# Nanobody design against a 3-hydroxyacyl-[acyl-carrier-protein] dehydratase

The target is the 3-hydroxyacyl-[acyl-carrier-protein] dehydratase of Caldimonas brevitalea, from an enzyme family known for its role in fatty acid synthesis.

Target sequence: MPALLATPVLLVEQDGYNATAALDVHADEPVLSGHYPGFAVLPGVCVIDTVRRAAQLCRPADAQHGVFDTVESARFLEPVFPGDRMRITLRWEPGREGDGWRCTGAVTVEDGKVATIRLRYRVSEVCQ

Starting nanobody (VHH), numbered sequentially: EVQLVESGGGLVQAGGSLRLSCVASGITLKGLMLAWYRQPPGNERDWVATINDYGTLYADSVKGRFTVSRDNAKNTLYLQMNSLEPEDTATYYCWDKTNKIWGQGTLVTVSS

Predicted complex (target, then binder):
């Protein structure tokens, strides 16, 4: 799936099943450009996509064969604006009842909680 | 040198109203992105509302009850809070998002 934001996600650190990533939201992002002067807000789907891209960068070794399945939940607490730096804290864990893997991304801006996104990954049908 | 000073907090009964003020000195509020946050006792800071020259945004929990506004002549940001509920009890902070400056906070207590 193509990235919704042109700015790359940067992996800041990784320790086993936990990681931190970041993305600076630039005002010239194509999703924000060409519109009226005003109150630009980053669409929630861009926050979700950023978490998905961050999760892809920090997969633990035993989740490398997992296939992205769906967004299990997304909760948005605060808008994200151009100029914000999103910090994404990711935690990978085994899925419930054999569903493969789950990755939870907590998104903050200036240490304030902005969103929590939970991703589900299924194990490939090809046996190991 | 730059200060944001909140006032107008206090004790109020559920269903009541308060207006909070945030007076700026050392900066001009016109053109800035400004916000209100609140921190309930023992809890994390919550976003309440944001305003710039073009519009306003509100957290779902306060939409329709709270109104953010700005008086550029008085260099003051306001939060009008109506239909207050006990869960609105918190210390309220104004935030200059453009320059990353916090106010010191004003306590609002809503009794049931």
């Amino acid at each position: 799936m193509p990235a919704l934001l042109a700015t790359p996600v940067l992996l800041v650190e990784q320790d086993g099943y936990n990681a931190t990533a970041a993305l600076d939201v630039h005002a010239d992002e194509p999703v924000l450009s060409g519109h009226y002067p005003g109150f630009a807000v980053l669409p929630g789907v861009c926050v979700i996509d950023t978490v998905r891209r961050a999760a892809q960068l920090c997969r633990p070794a035993d989740a490398q064969h997992g296939v992205f399945d769906t967004v299990e939940s997304a909760r948005f607490l605060e808008p994200v604006f151009p100029g914000d730096r999103m910090r994404i804290t990711l935690r990978w864990e085994p899925g419930r009842e054999g569903d493969g893997w789950r990755c939870t991304g907590a998104v903050t801006v200036e240490d304030g909680k902005v969103a929590t996104i939970r991703l589900r990954y299924r194990v490939s049908e090809v046996c190991q | 040198e730059v200060q944001l000073v909140e006032s107008g907090g206090g004790l109020v009964q559920a269903g009541g109203s308060l207006r909070l003020s945030c007076v700026a000195s050392g900066i001009t509020l016109k053109g800035l992105m400004l916000a209100w946050y609140r921190q309930p006792p023992g809890n994390e800071r919550d976003w309440v509302a944001t305003i710039n020259d073009y519009g306003t945004l509100y957290a779902d929990s306060v939409k329709g009850r709270f109104t953010v506004s700005r008086d550029n002549a008085k260099n003051t940001l306001y939060l009008q809070m109506n239909s207050l509920e006990p869960e609105d009890t918190a210390t309220y902070y104004c935030w200059d998002k453009t320059n990353k400056i916090w106010g010191q906070g004003t306590l609002v207590t809503v009794s049931s």

The target site is mostly loops, where G38, F39, P79 and F81 form a largely nonpolar patch. The site also carries the charged residues E78, D84, E110 and K113. All structures and binding outcomes here are predictions, with no experiment behind them.

Each step modifies the incumbent, the best design so far, and is compared with it. Substitutions always refer to the binder.

## 1. G55A and T56I

G55 and T56, in CDR2, only graze target F39. The predicted effect of the pair on binding is negative. Neither new residue holds a steady target contact, so the added bulk appears to buy nothing.

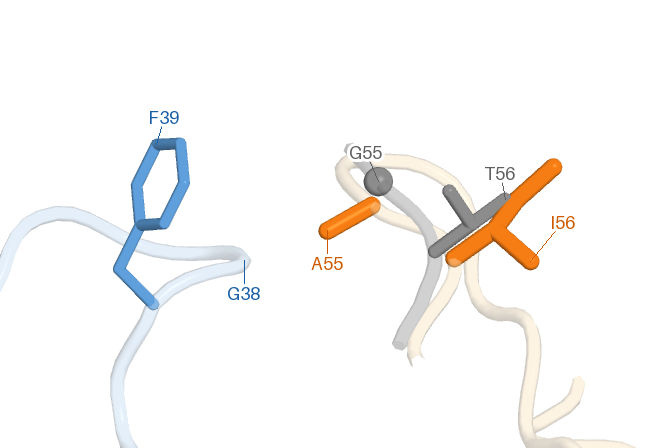
G55A and T56I near target G38 and F39, with old side chains gray, new ones orange and target residues blue. These views use one predicted model apiece and draw its polar contacts as dashes; the description keeps to bonds found in a majority of the models.

## 2. K100L

K100, in CDR3, lies against target E110 and forms a salt bridge with it. Taken alone, the K100L variant may well bind less tightly than the incumbent, by prediction. Leucine still touches E110 but carries no charge, which probably explains the loss.

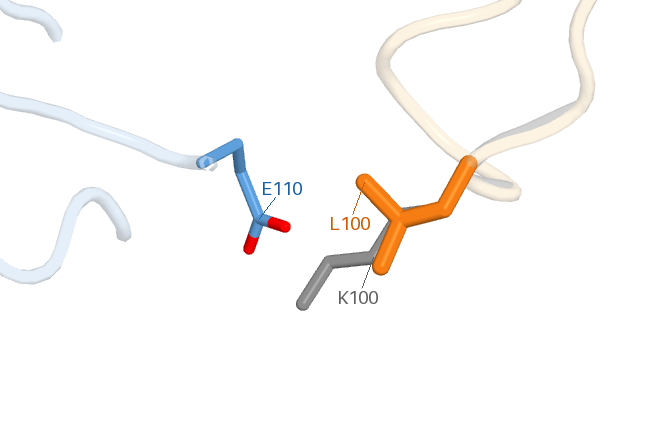
K100L beside target E110.

## 3. Y54F and L57G

In CDR2, Y54 rests on target G38, while L57 covers F39, P79 and F81. With both substitutions in place, predicted binding is far weaker than for the incumbent. No reliable binding mode emerges. Glycine removes a side chain spanning three nonpolar residues, a plausible cause, though this pair cannot establish it.

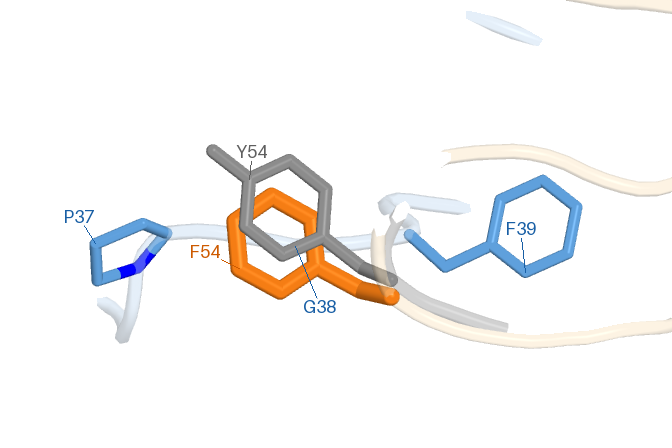
Y54F, overlaid on the earlier design's pose, with target P37, G38 and F39.

## 4. G55D and K97I

G55 brushes target F39, and K97, in CDR3, forms a salt bridge with target D84. The computed effect on binding is strongly negative. The variant cannot be placed with confidence. Losing the bridge, putting an acid near a phenyl ring, or both could be responsible.

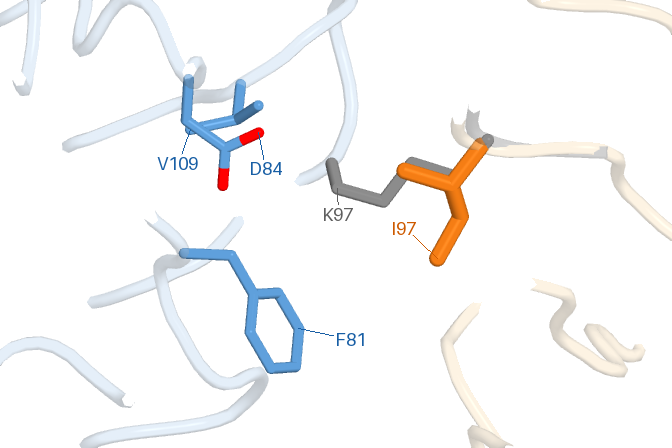
K97I, overlaid on the earlier design's pose, with target F81, D84 and V109.

## 5. Y54F

This substitution removes only the hydroxyl from the ring resting on target G38. The variant is expected to bind about as tightly as the incumbent, which stays. Phenylalanine keeps the G38 contact, so the hydroxyl seems dispensable, and suspicion in step 3 shifts to L57G.

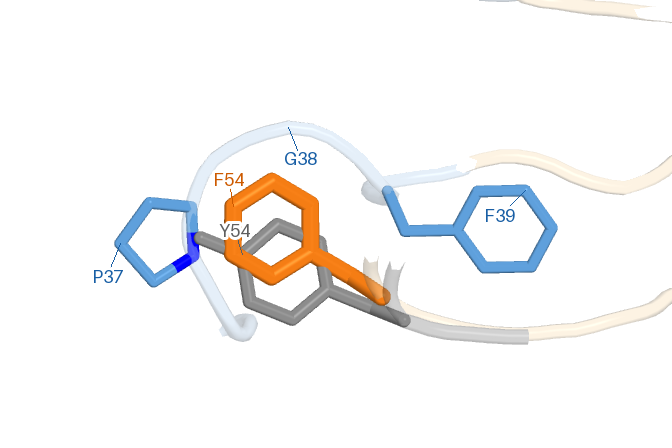
Y54F beside target P37, G38 and F39.

## 6. M33P and Y54D

M33, in CDR1, contacts target F39 and F81, and Y54 contacts G38. With both substitutions in place, modelled binding is far weaker. The complex has no dependable geometry. Proline may sacrifice aromatic contact and distort the backbone, while aspartate may be costly to shield from water; their effects are not separated.

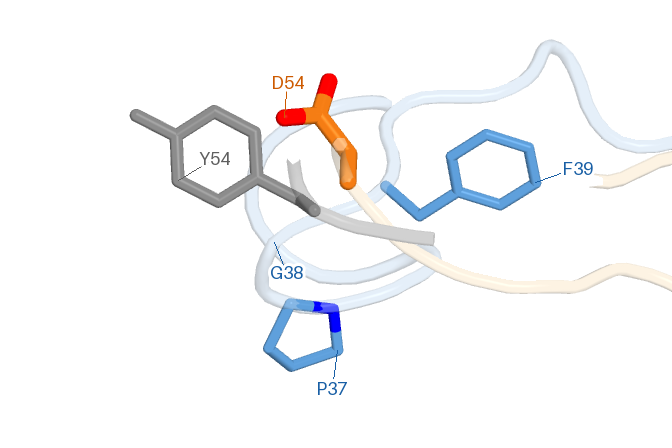
Y54D beside target P37, G38 and F39.

## 7. N52K and K97Y

N52, in CDR2, sits against target F39, and K97 pairs with D84. The predicted effect on binding is strongly negative. Again no trustworthy arrangement is found. As in step 4, the lysine facing D84 is gone, but a new charge beside F39 could also be at fault.

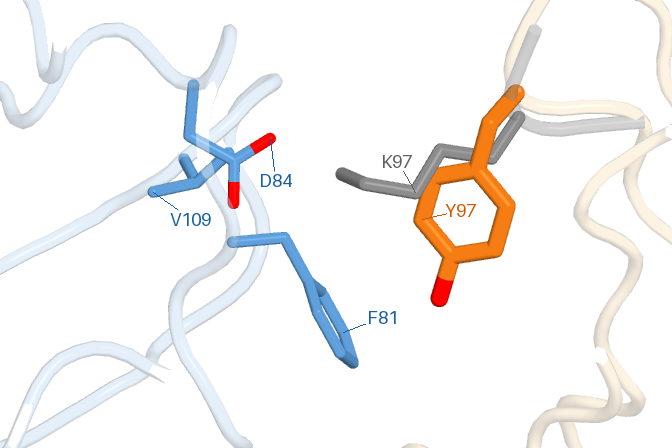
K97Y, overlaid on the earlier design's pose, with target F81, D84 and V109.

## 8. Y54N

Y54 touches target G38 without hydrogen bonding to it. Taken alone, the Y54N variant is predicted to bind more tightly, and it becomes the incumbent. N54 keeps the contact and adds a hydrogen bond to the G38 backbone. In this design, binder N52 also bonds to that backbone, and K97 touches F81. Glycine leaves its backbone accessible, which probably favors a short, neutral amide over either aromatic ring.

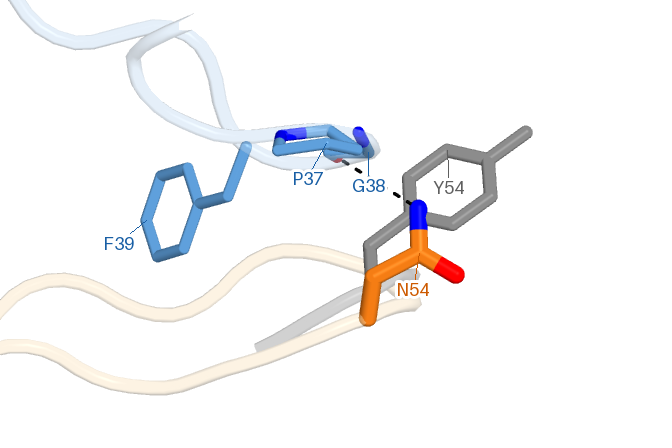
Y54N beside target P37, G38 and F39.

## 9. N54R and G55L

N54 hydrogen bonds to target G38, and G55 skims F39. With both substitutions in place, computed binding is far weaker than for the incumbent. R54 lies against F39 instead, and L55 only grazes F39 and V41. Both hydrogen bonds to G38 disappear, as does the contact between binder L57 and F39, suggesting that the bulkier pair displaces CDR2.

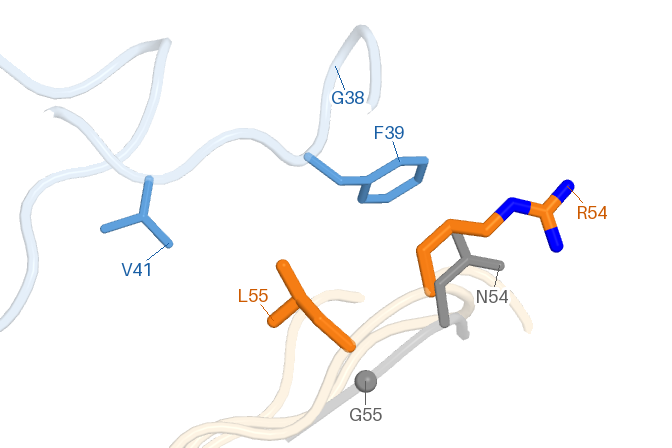
N54R and G55L with target G38, F39 and V41.

## 10. K100V

K100 still forms its salt bridge with target E110. The predicted effect of K100V on binding is negative. Valine makes no lasting target contact. Since leucine touches E110 and also loses ground, charge probably matters here more than simple contact.

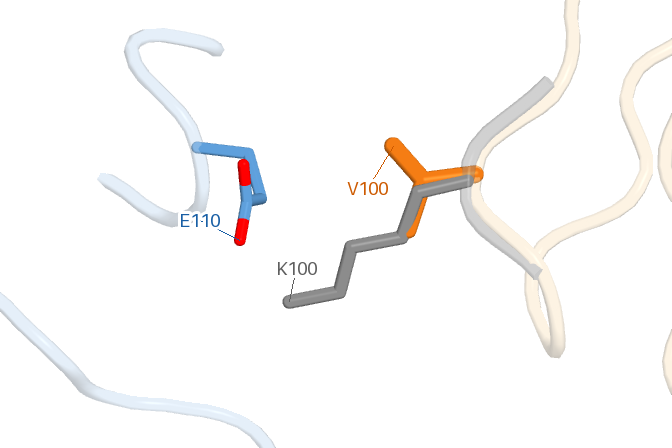
K100V near target E110.

## 11. N52Y and T56V

N52 bonds to the target's G38 backbone and touches F39, which T56 just reaches. This variant is expected to bind far less tightly than the incumbent. Y52 contacts F39 and F81, V56 remains peripheral, and binder L57 gains target V41. The hydrogen bond from position 52 is lost, however, and the extra nonpolar contact apparently fails to compensate.

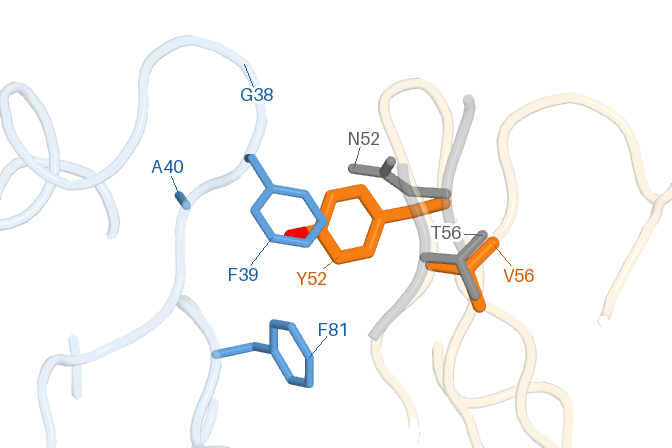
N52Y and T56V with target G38, F39, A40 and F81.

## 12. L57N

L57 spans target F39, P79 and F81. With L57N in place, predicted binding is far weaker. No convincing complex results. Asparagine is close to leucine in size but polar, so this patch likely needs a hydrophobic partner, consistent with L57G in step 3.

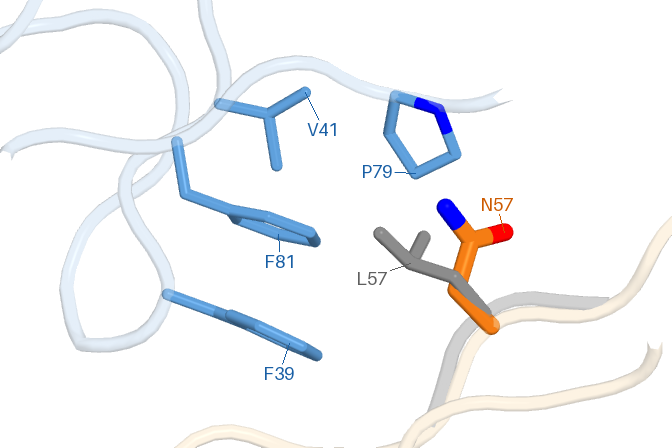
L57N, overlaid on the earlier design's pose, with target F39, V41, P79 and F81.

## 13. N52V

N52 supplies both a hydrogen bond to target G38 and contact with F39. The modelled effect of N52V on binding is negative. Valine retains the F39 contact but has no polar group to offer G38, the likely reason. Binder K97 also loses touch with target F81.

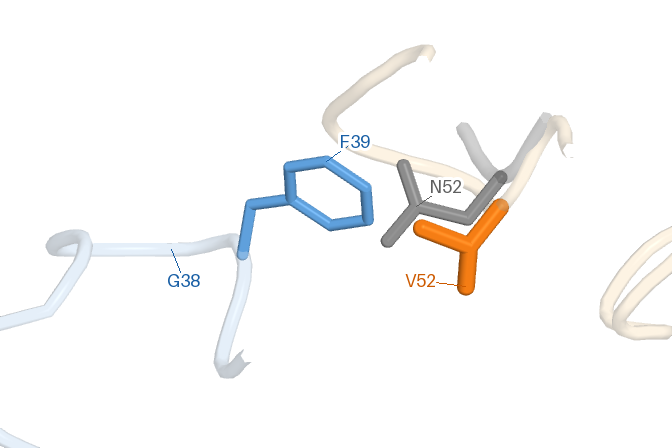
N52V beside target G38 and F39.

## 14. N52Q and K100T

These substitutions replace the amide bonded to target G38 and the lysine paired with E110. The variant is predicted to bind far less tightly than the incumbent. Q52 touches F39 without the hydrogen bond, perhaps because its amide extends too far, and T100 has no persistent target contact. Both losses may contribute.

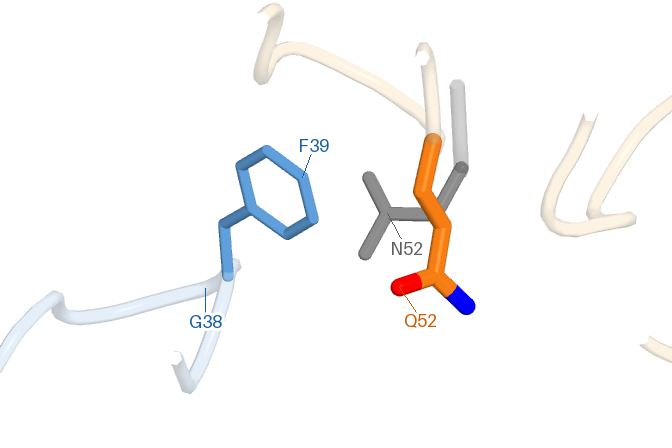
N52Q beside target G38 and F39.

## 15. I51L and T56V

I51 and T56, both in CDR2, make only glancing contact with target F39. With both substitutions in place, predicted binding is stronger, and this variant becomes the incumbent. The new residues remain just as peripheral, so their own contacts do not explain the gain. Binder L57 now reaches target V41, as it did in step 11, which also includes T56V. A subtle loop adjustment is plausible, but neither substitution is tested alone.

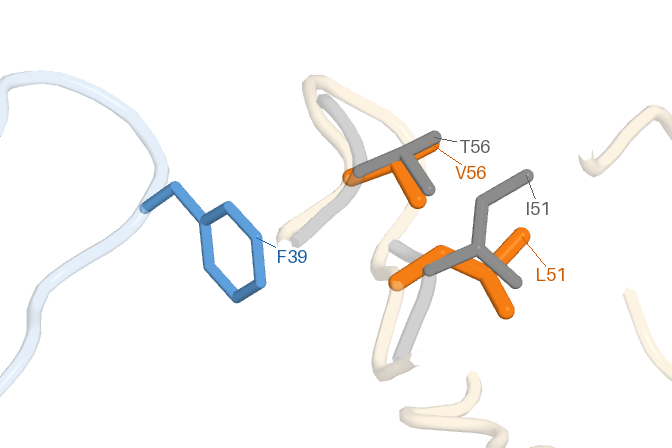
I51L and T56V near target F39.

## 16. N54S and K100Y

N54 bonds to the target's G38 backbone, and K100 pairs with E110. The computed effect on binding is strongly negative. S54 and Y100 still touch those residues, but the hydrogen bond and salt bridge are gone. Proximity probably cannot replace these polar interactions, though each substitution's share is unknown.

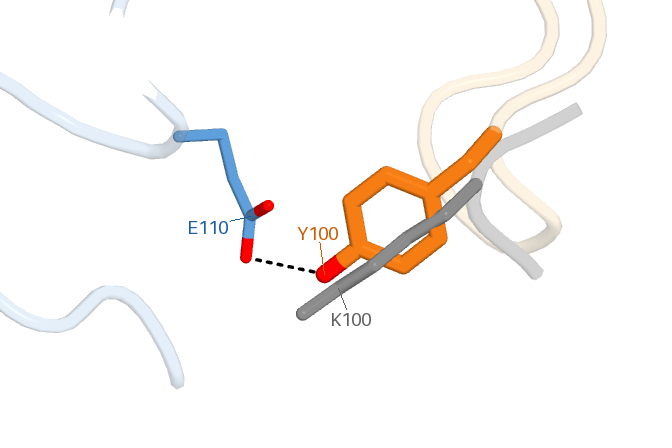
K100Y beside target E110.

## The resulting design

The best design overall comes from step 15 and carries I51L, Y54N and T56V. It is predicted to bind more tightly than the starting nanobody, with moderate confidence in the modelled interface.

Final sequence: EVQLVESGGGLVQAGGSLRLSCVASGITLKGLMLAWYRQPPGNERDWVATLNDNGVLYADSVKGRFTVSRDNAKNTLYLQMNSLEPEDTATYYCWDKTNKIWGQGTLVTVSS

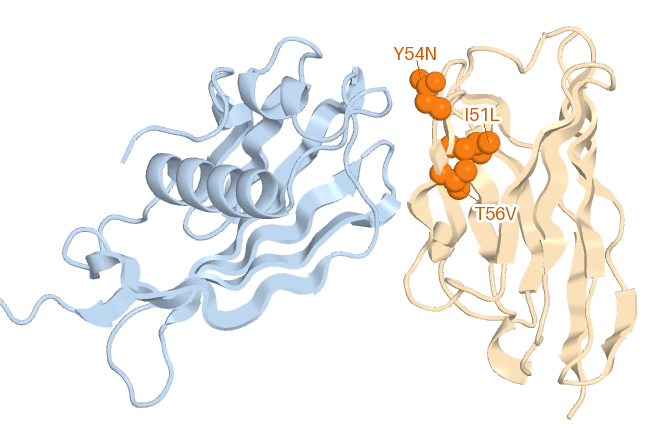
The whole final complex, with the target pale blue, the binder pale orange and side chains that differ from the start as orange spheres.

## What the target wants

The predictions favor hydrophobic cover for the target's F39, V41, P79 and F81. Binder L57 reaches all four, supported by M33 on both phenylalanines and T50 on F81. At the neighboring G38 backbone, they favor short, neutral amides at binder positions 52 and 54. L51 and V56 are favored as a pair.

Around this patch, the favored design matches charges: binder K100 with target E110, K97 with D84, and E44 with K113. The case for K100 rests on single substitutions, whereas K97 is changed only in pairs. Framework E44 is untested, as are Y37, which hydrogen bonds to target E78, and W47, which lies against E78 and P79.

The predictions argue against a polar residue or glycine at 57, an uncharged residue at 100, and replacements that forfeit the hydrogen bonds at 52 or 54. G55 is best left alone for now, since every variant replacing it fares worse, though each also carries a second substitution.